A nanobody against an HTH domain-containing protein from Bacillota

Target, the HTH domain-containing protein: MISLTKRQMDILKQLLGQADYINVKQLAELYEVSERTIRYDLDFIESFLKEYDVTLIRKPGKGIYVRVK

Starting nanobody, numbered sequentially along the chain: QVQLQESGGGLVMTGGSLRLSCAVSGRTAGILAMAWFRQAPGKEREFVSGMNFLDGTTYSADSVKDRFTISRDKTKNTVYLQMNSLKPEDTAVYYCAAKRLGYVDSPEQFNSADYWGQGTQVTVSS

A model of the two together, with the target as the first chain:
């Protein structure tokens, strides 16, 4: 069982609450961490979402969203 | 393509207990929250209790919060509503609802649930 940190859960909440793409730079600015830290967070979120059959999609140049596969 | 099937309703005396079940079947991928609603004749459907599956947080309407408990059996894709100390005012059709890809951090967010069951009647007699 994968547990998410508070920041990681907050990021997941944004992904689930938005119709539009969110990008790594925006998240890094919002949470005042590096983009590398955000990419690390997204790896954990991706693993967590597998339990629910939800896929994290990362589109270069556009951003990040979730969908059911 | 998601089916919600409520069961466990019936007739019970004031002060009694019932346990409602909602079995989820079909394409269940991405269901992240579920709730119970109820509707009495001539009244609007109202939120009863709900659960965010991501962190296990539960929500209950003030009128039921010390009497009703929502729980989940992940292995059976089933949620339950344990109803204790029932009152005539609890008489209603109870509906199970499910939300796909929604994050829920307040009771109001259950109103936009994507899937609804057919309901099960609960009648509390004096």
């Amino acid at each position: 069982m994968i547990s998410l940190t508070k920041r990681q859960m907050d990021i997941l909440k944004q992904l689930l609450g938005q119709a539009d793409y969110i990008n790594v730079k925006q998240l890094a600015e919002l949470y005042e961490v590096s983009e590398r830290t955000i990419r690390y967070d997204l790896d954990f979120i991706e693993s967590f979402l597998k339990e629910y059959d939800v896929t994290l999609i990362r589109k270069p140049g556009k951003g990040i969203y979730v969908r059911v596969k | 393509q998601v089916q919600l099937q409520e069961s466990g309703g019936g007739l019970v005396m004031t002060g009694g207990s019932l346990r409602l079940s909602c079995a989820v079947s079909g394409r269940t991928a991405g269901i992240l929250a579920m709730a119970w609603f109820r509707q009495a004749p001539g009244k609007e459907r109202e939120f009863v209790s709900g659960m965010n599956f991501l962190d296990g947080t539960t929500y209950s309407a003030d009128s039921v919060k010390d009497r009703f408990t929502i729980s989940r059996d992940k292995t059976k894709n089933t949620v339950y509503l344990q109803m204790n100390s029932l009152k005539p005012e609890d008489t209603a059709v109870y509906y199970c609802a499910a939300k796909r890809l929604g994050y829920v951090d307040s009771p109001e967010q259950f109103n936009s649930a994507d899937y609804w069951g057919q309901g099960t009647q609960v009648t509390v007699s004096s």

All structures and binding effects described here were computed, not measured.

Variant 1. Tyr103→Asn + Asp105→Tyr was predicted to bind far worse than the starting design. In the binder's CDR3, Tyr103 had rested against target Lys13 and Leu16, and Asp105 had formed a salt bridge with Lys13. The variant could not be placed reliably. Giving up both a ring and a complementary charge may have been responsible, and the starting design was kept.

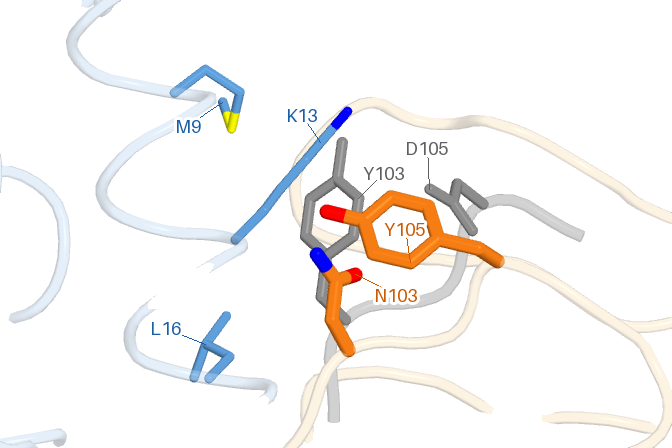
Tyr103→Asn + Asp105→Tyr near target Met9, Lys13 and Leu16, with old side chains gray, new ones orange and target residues blue. Each close-up shows one of several predicted models, with close polar atoms joined by dashes; the discussion ignores those that don't recur across predictions.

Variant 2. With Leu32→Met + Asp105→Ala, the modelled interface improved. In CDR1, Met32 retained leucine's contacts with target Leu16 and Tyr52 and also reached Val54, plausibly through its longer, flexible side chain. Ala105 gave up the salt bridge to target Lys13, but binder Asp55 formed one instead. Binder Phe53 gained packing against target Tyr52, while binder Leu101 and Tyr103 lost touch with Leu16. Both swaps were carried forward in what became the best design so far.

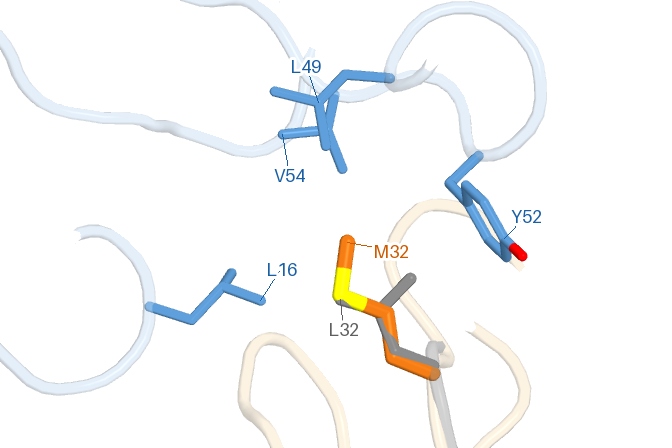
Leu32→Met with target Leu16, Leu49, Tyr52 and Val54.

Variant 3. Leu54→Ala + Tyr103→Trp lowered computed binding. Leu54 in CDR2 had lain against target Met9, Leu12, Phe48 and Tyr52, of which the short alanine reached only Phe48. Trp103 extended tyrosine's Lys13 contact to target Met9 and Leu16, but binder Met32 lost Val54 and binder Asp55 lost its salt bridge. The larger ring apparently did not make up for these losses.

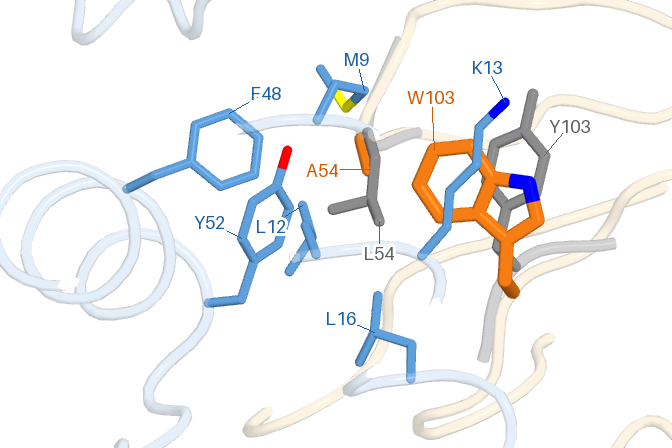
Leu54→Ala + Tyr103→Trp with target Met9, Leu12, Lys13, Leu16, Phe48 and Tyr52.

Variant 4. Ala29→Val + Tyr103→Leu was predicted to bind much worse. Ala29 in CDR1 had sat against target Asp53, in a loop, and Tyr103 against target Lys13. No dependable binding arrangement emerged, so crowding from valine's branch could not be distinguished from loss of the aromatic ring.

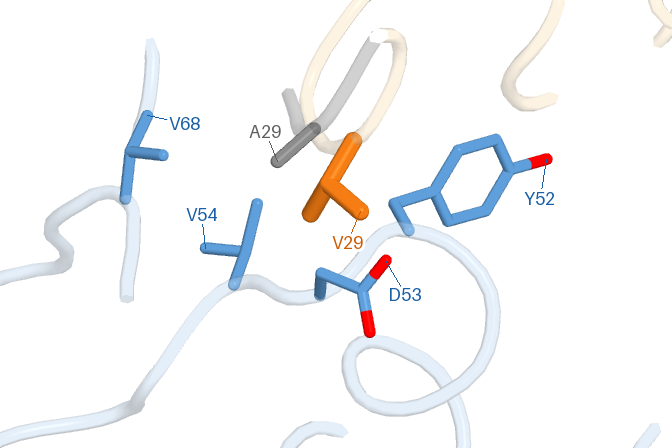
Ala29→Val with target Tyr52, Asp53, Val54 and Val68, the variant laid onto the earlier design's pose.

Variant 5. After Leu54→Pro + Leu101→Tyr, the modelled interface deteriorated sharply. Binder Leu54 had covered the hydrophobic patch around target Phe48, and Leu101 in CDR3 had met target Val54, Arg67 and Val68. The variant's position on the target was uncertain. Proline restricts the backbone and tyrosine needs more room than leucine, so either could have disturbed the fit.

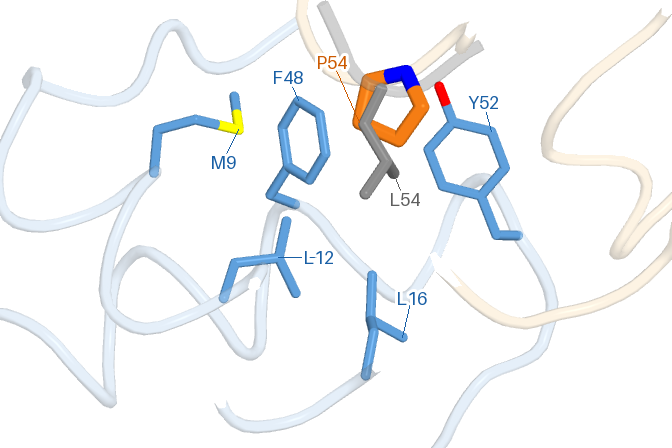
Leu54→Pro with target Met9, Leu12, Leu16, Phe48 and Tyr52.

Variant 6. Computed binding went down with Met32→Leu + Val104→Ile. Leu32 still touched target Leu16 and Tyr52 but fell short of Val54. Neither valine nor isoleucine at binder position 104 engaged the target consistently, which made the shorter reach at position 32 the likelier cause.

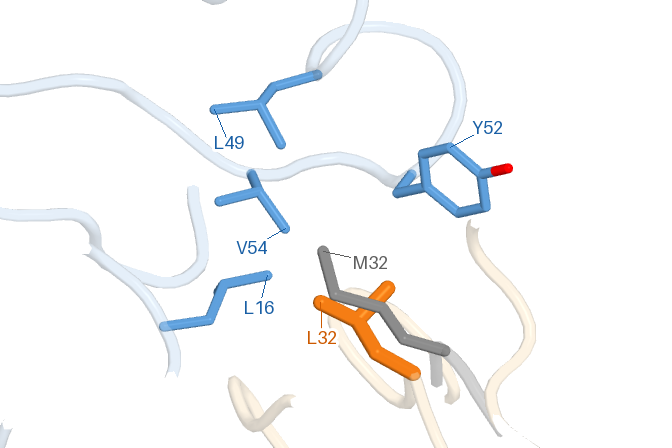
Met32→Leu with target Leu16, Leu49, Tyr52 and Val54.

Variant 7. Met32→Leu alone was predicted to bind worse than the best design so far. The contact with target Val54 disappeared again, and binder Phe53 lost its packing against target Tyr52. This single reversal showed that methionine was favored in its own right, probably because it spanned the gap from the target's helices to the strand carrying Val54.

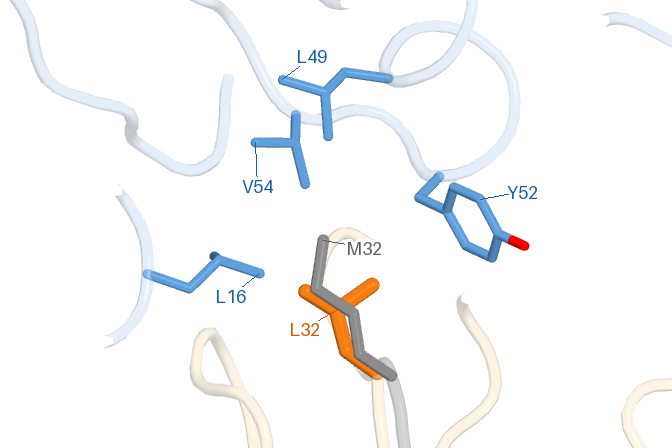
The single swap Met32→Leu with target Leu16, Leu49, Tyr52 and Val54.

Variant 8. Leu101→Ile + Tyr103→Asp made the modelled interface deteriorate. Ile101 kept target Val54 and Val68 but lost Arg67. Asp103 touched target Lys13, as tyrosine had, yet formed no salt bridge despite the opposite charge. Binder Leu54 also lost target Met9 and Leu12. Thinner hydrophobic coverage was a possible explanation, and Leu101 and Tyr103 were retained.

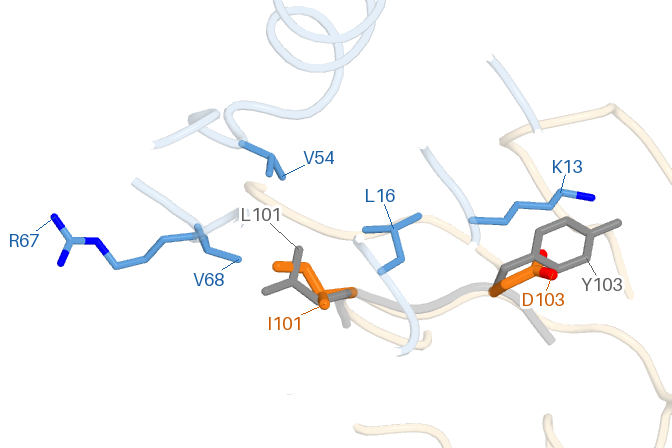
Leu101→Ile + Tyr103→Asp with target Lys13, Leu16, Val54, Arg67 and Val68.

Variant 9. With Ala29→Arg + Gly30→Trp, computed binding fell steeply. Ala29 had touched target Asp53, and Gly30 had made a backbone-to-backbone hydrogen bond with target Tyr52. The variant found no well-defined placement. Arginine could in principle pair with Asp53, but such bulky side chains probably did not fit where the main chains came so close.

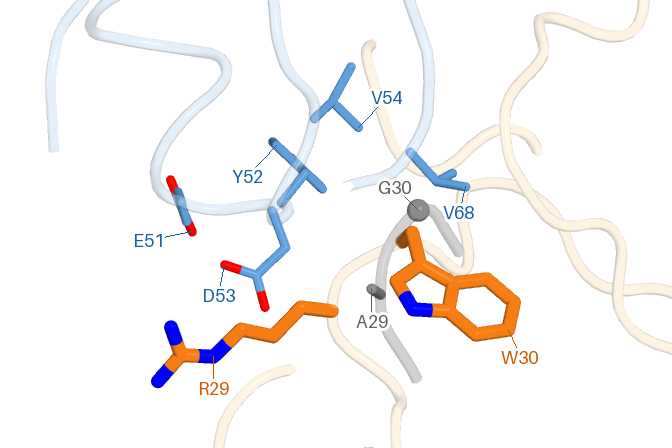
Ala29→Arg + Gly30→Trp with target Glu51, Tyr52, Asp53, Val54 and Val68.

Variant 10. Ile31→Tyr + Gly102→Ile was predicted to bind far worse. Ile31 in CDR1 had only grazed target Tyr52, and Gly102 in CDR3 had only grazed target Leu16. Those light contacts did little to explain the result, and the variant could not be positioned with any certainty. The added bulk may have changed the shape of either loop.

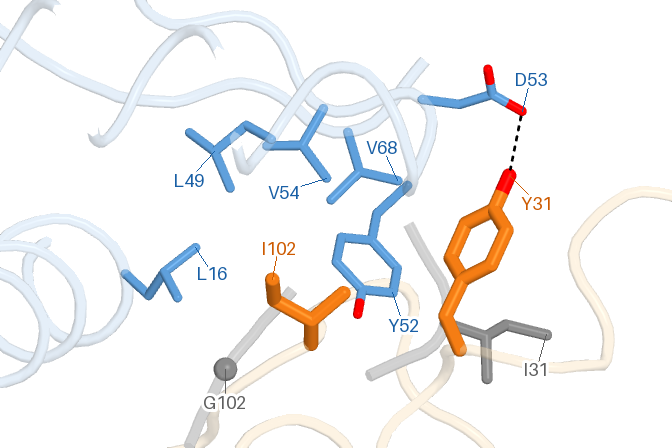
Ile31→Tyr + Gly102→Ile with target Leu16, Leu49, Tyr52, Asp53, Val54 and Val68.

Variant 11. Ala29→Ile caused a large drop in computed binding. Isoleucine touched target Val68 in place of Asp53, while binder Leu54 lost target Tyr52 and picked up Lys13. Since this swap came alone, it suggested that a larger side chain at position 29 unsettled the fit even as far away as CDR2. The valine and arginine variants were consistent with that reading.

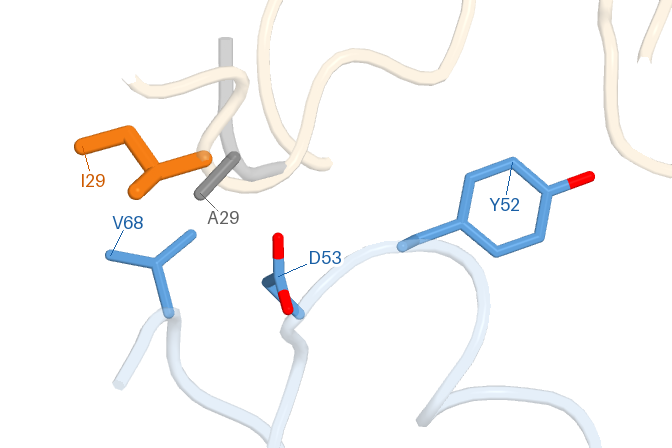
Ala29→Ile with target Tyr52, Asp53 and Val68.

Variant 12. The modelled interface deteriorated greatly with Gly30→Asp + Leu54→Met. The swaps replaced the glycine hydrogen-bonded to target Tyr52 and the leucine covering target Met9, Leu12, Phe48 and Tyr52, and no credible bound arrangement resulted. Methionine preserved hydrophobic character, whereas aspartate brought a negative charge near target Glu51 and Asp53. That made position 30 the stronger suspect, though it was not tested separately.

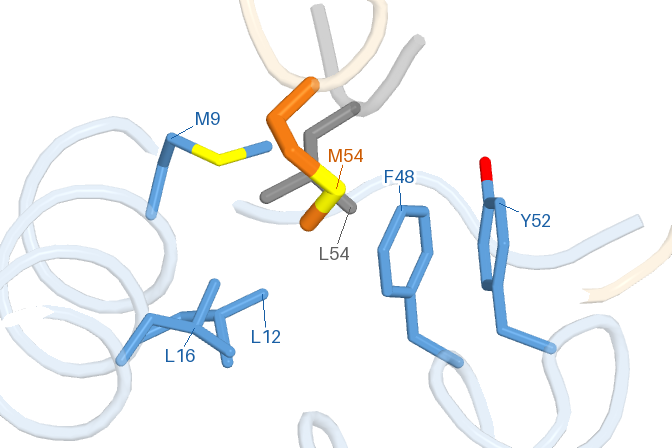
Leu54→Met with target Met9, Leu12, Leu16, Phe48 and Tyr52.

Variant 13. Tyr103→Phe + Ala105→Asp was predicted to bind better. Phe103 kept the contact with target Lys13 and added Met9, a nonpolar neighbor that may suit a ring without a hydroxyl. Asp105, like alanine, made no lasting contact in this model. Binder Leu54 lost target Met9 and Leu12, and binder Asp55 lost its salt bridge. The gain could not be assigned to either swap, and the pair went forward as the best design so far.

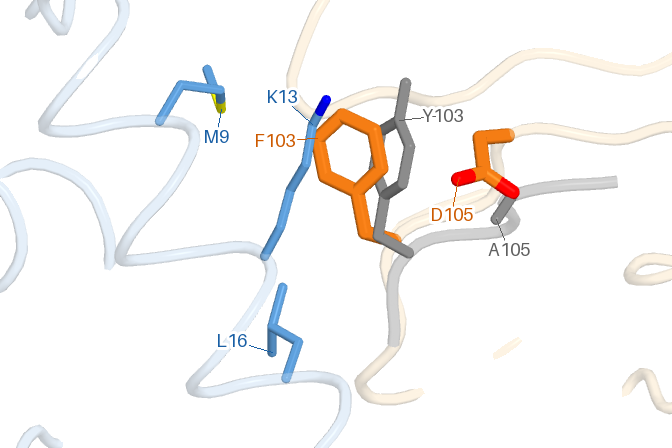
Tyr103→Phe + Ala105→Asp with target Met9, Lys13 and Leu16.

Variant 14. Gly102→Arg + Phe103→Leu sent computed binding down sharply. Glycine had brushed target Leu16, and arginine merely extended that faint contact to Gln18 and Ala19. Leu103 held on to target Lys13 but lost Met9. The variant seemed to trade useful ring packing for a long, charged side chain with no firm partner.

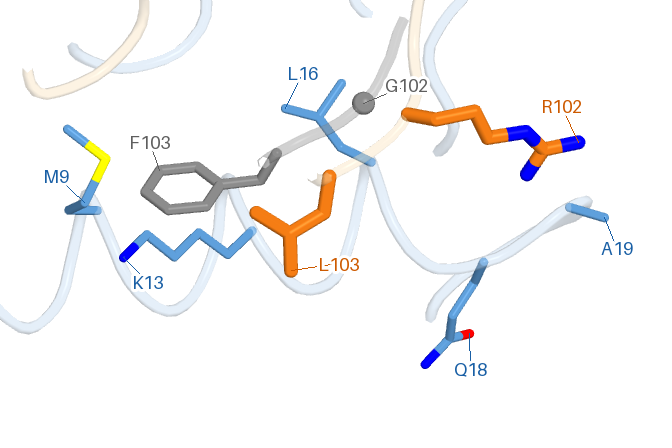
Gly102→Arg + Phe103→Leu with target Met9, Lys13, Leu16, Gln18 and Ala19.

Variant 15. With Gly102→Thr, the modelled interface improved. Threonine skimmed target Leu16 just as glycine had, so its contacts did not explain the gain. A modest side chain may have steadied CDR3 without the bulk of the isoleucine or arginine tried earlier in pairs. Thr102 was carried forward in the best design so far, a model in which binder Asp105 formed a salt bridge with target Lys13.

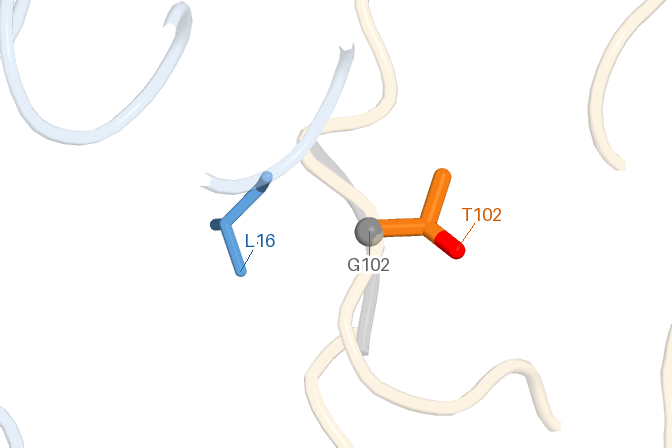
Gly102→Thr with target Leu16.

Variant 16. Gly30→Ala + Phe103→Ser was predicted to bind much worse. Ala30 preserved the backbone hydrogen bond with target Tyr52 and added a contact with Val68. Ser103 still touched target Lys13 but no longer reached Met9. Loss of the ring was the more visible cost, although alanine could also have strained a backbone shape suited to glycine.

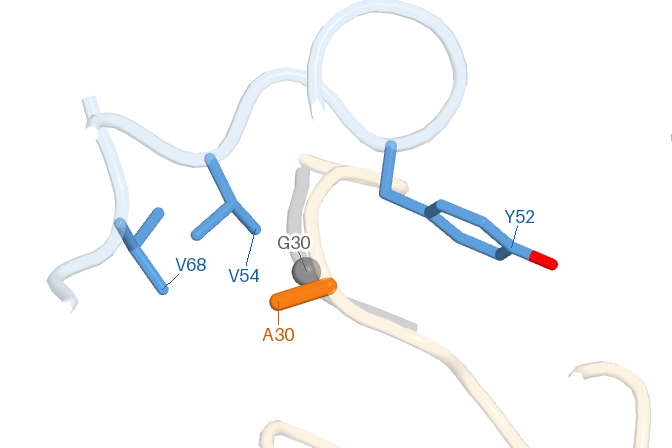
Gly30→Ala with target Tyr52, Val54 and Val68.

Variant 17. For Leu54→Ile + Arg100→His, computed binding went far down. Ile54 kept target Phe48 but exchanged Tyr52 for Met9. In CDR3, His100 touched target Val68 as arginine had, while binder Asp105 lost its salt bridge with Lys13. Isoleucine's branch near the backbone may have fitted the patch less well, but histidine could have contributed too.

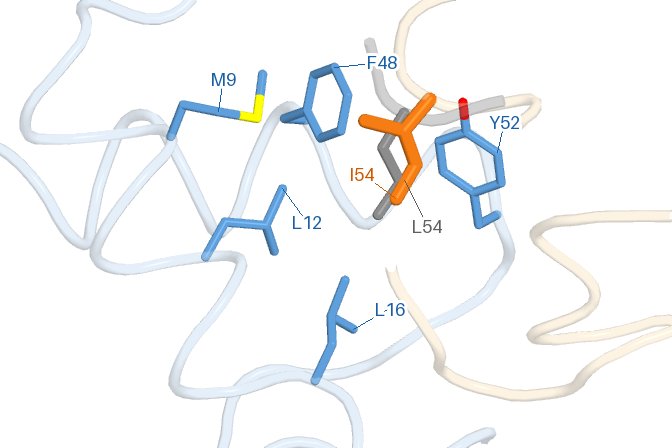
Leu54→Ile with target Met9, Leu12, Leu16, Phe48 and Tyr52.

Variant 18. Met32→Trp made the modelled interface deteriorate severely. Tryptophan kept target Leu16 and Tyr52 but touched Phe48 instead of Val54, and the binder shifted on the target. Binder Gly30 and Phe53 both lost their hydrogen bonds to Tyr52, and Phe53 lost its packing there, although binder Leu54 gained target Met9. The rigid ring appeared too large to fit without displacing its neighbors.

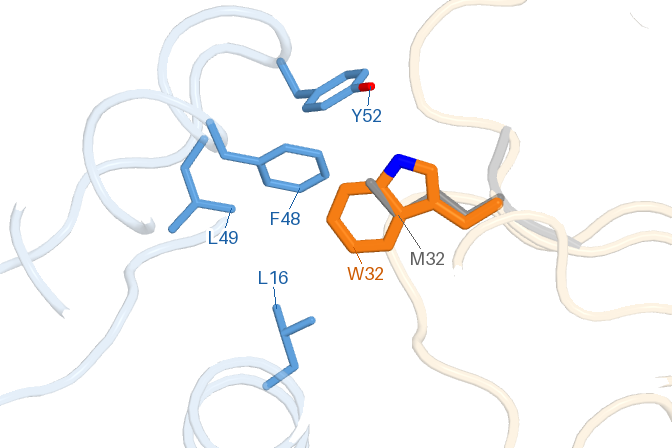
Met32→Trp with target Leu16, Phe48, Leu49 and Tyr52, the old binder laid onto the new pose.

Variant 19. Met32→Ile was predicted to bind worse. Like leucine, isoleucine met target Leu16 and Tyr52 but missed Val54. New contacts from binder Leu54 to target Leu12 and from binder Phe103 to target Leu16 did not compensate. Every replacement of Met32 had lost Val54, suggesting that the site favored a long, unbranched side chain.

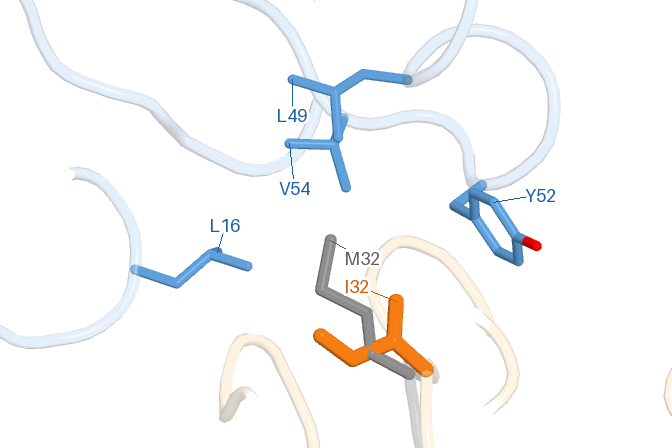
Met32→Ile with target Leu16, Leu49, Tyr52 and Val54.

The best design overall was variant 15, which carried Leu32→Met + Gly102→Thr + Tyr103→Phe relative to the start, with Asp105 restored. It was predicted to bind far better than the starting nanobody, and its interface was modelled with confidence.

Final sequence: QVQLQESGGGLVMTGGSLRLSCAVSGRTAGIMAMAWFRQAPGKEREFVSGMNFLDGTTYSADSVKDRFTISRDKTKNTVYLQMNSLKPEDTAVYYCAAKRLTFVDSPEQFNSADYWGQGTQVTVSS

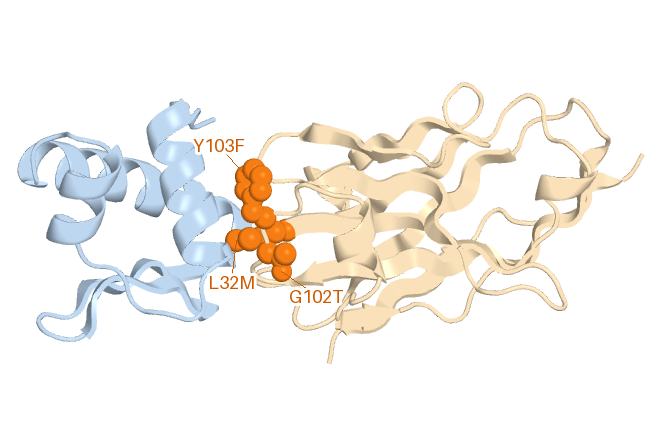
The final complex, with the target pale blue, the binder pale orange and side chains that differ from the start shown as orange spheres.

The predictions favored a binder that covered the target's hydrophobic surface while holding closely to Tyr52. That target residue was hydrogen-bonded to the backbones of binder Gly30 and Phe53 and flanked by the side chains of Met32, Phe53 and Leu54. The clearest preferences, each supported by single swaps, were flexible methionine at binder position 32 to reach target Leu16, Tyr52 and Val54, small alanine at 29 beside target Asp53 and Val68, and threonine over glycine at 102.

Paired swaps gave more tentative support to glycine at binder position 30, leucine at 54 against target Phe48 and Tyr52, leucine at 101 against target Leu16, Val54 and Val68, and phenylalanine at 103 against target Met9 and Lys13. Binder Arg100 added packing against target Val68. Salt bridges joined binder framework Lys74 to target Glu51 and binder Asp105 to target Lys13, though the former was never varied and the latter came and went.

The predictions argued against enlarging binder position 29 or putting a branched or bulky residue at 32. With less certainty, they also disfavored replacing Gly30 or Leu54, placing large side chains at 102, and giving up the aromatic ring at 103.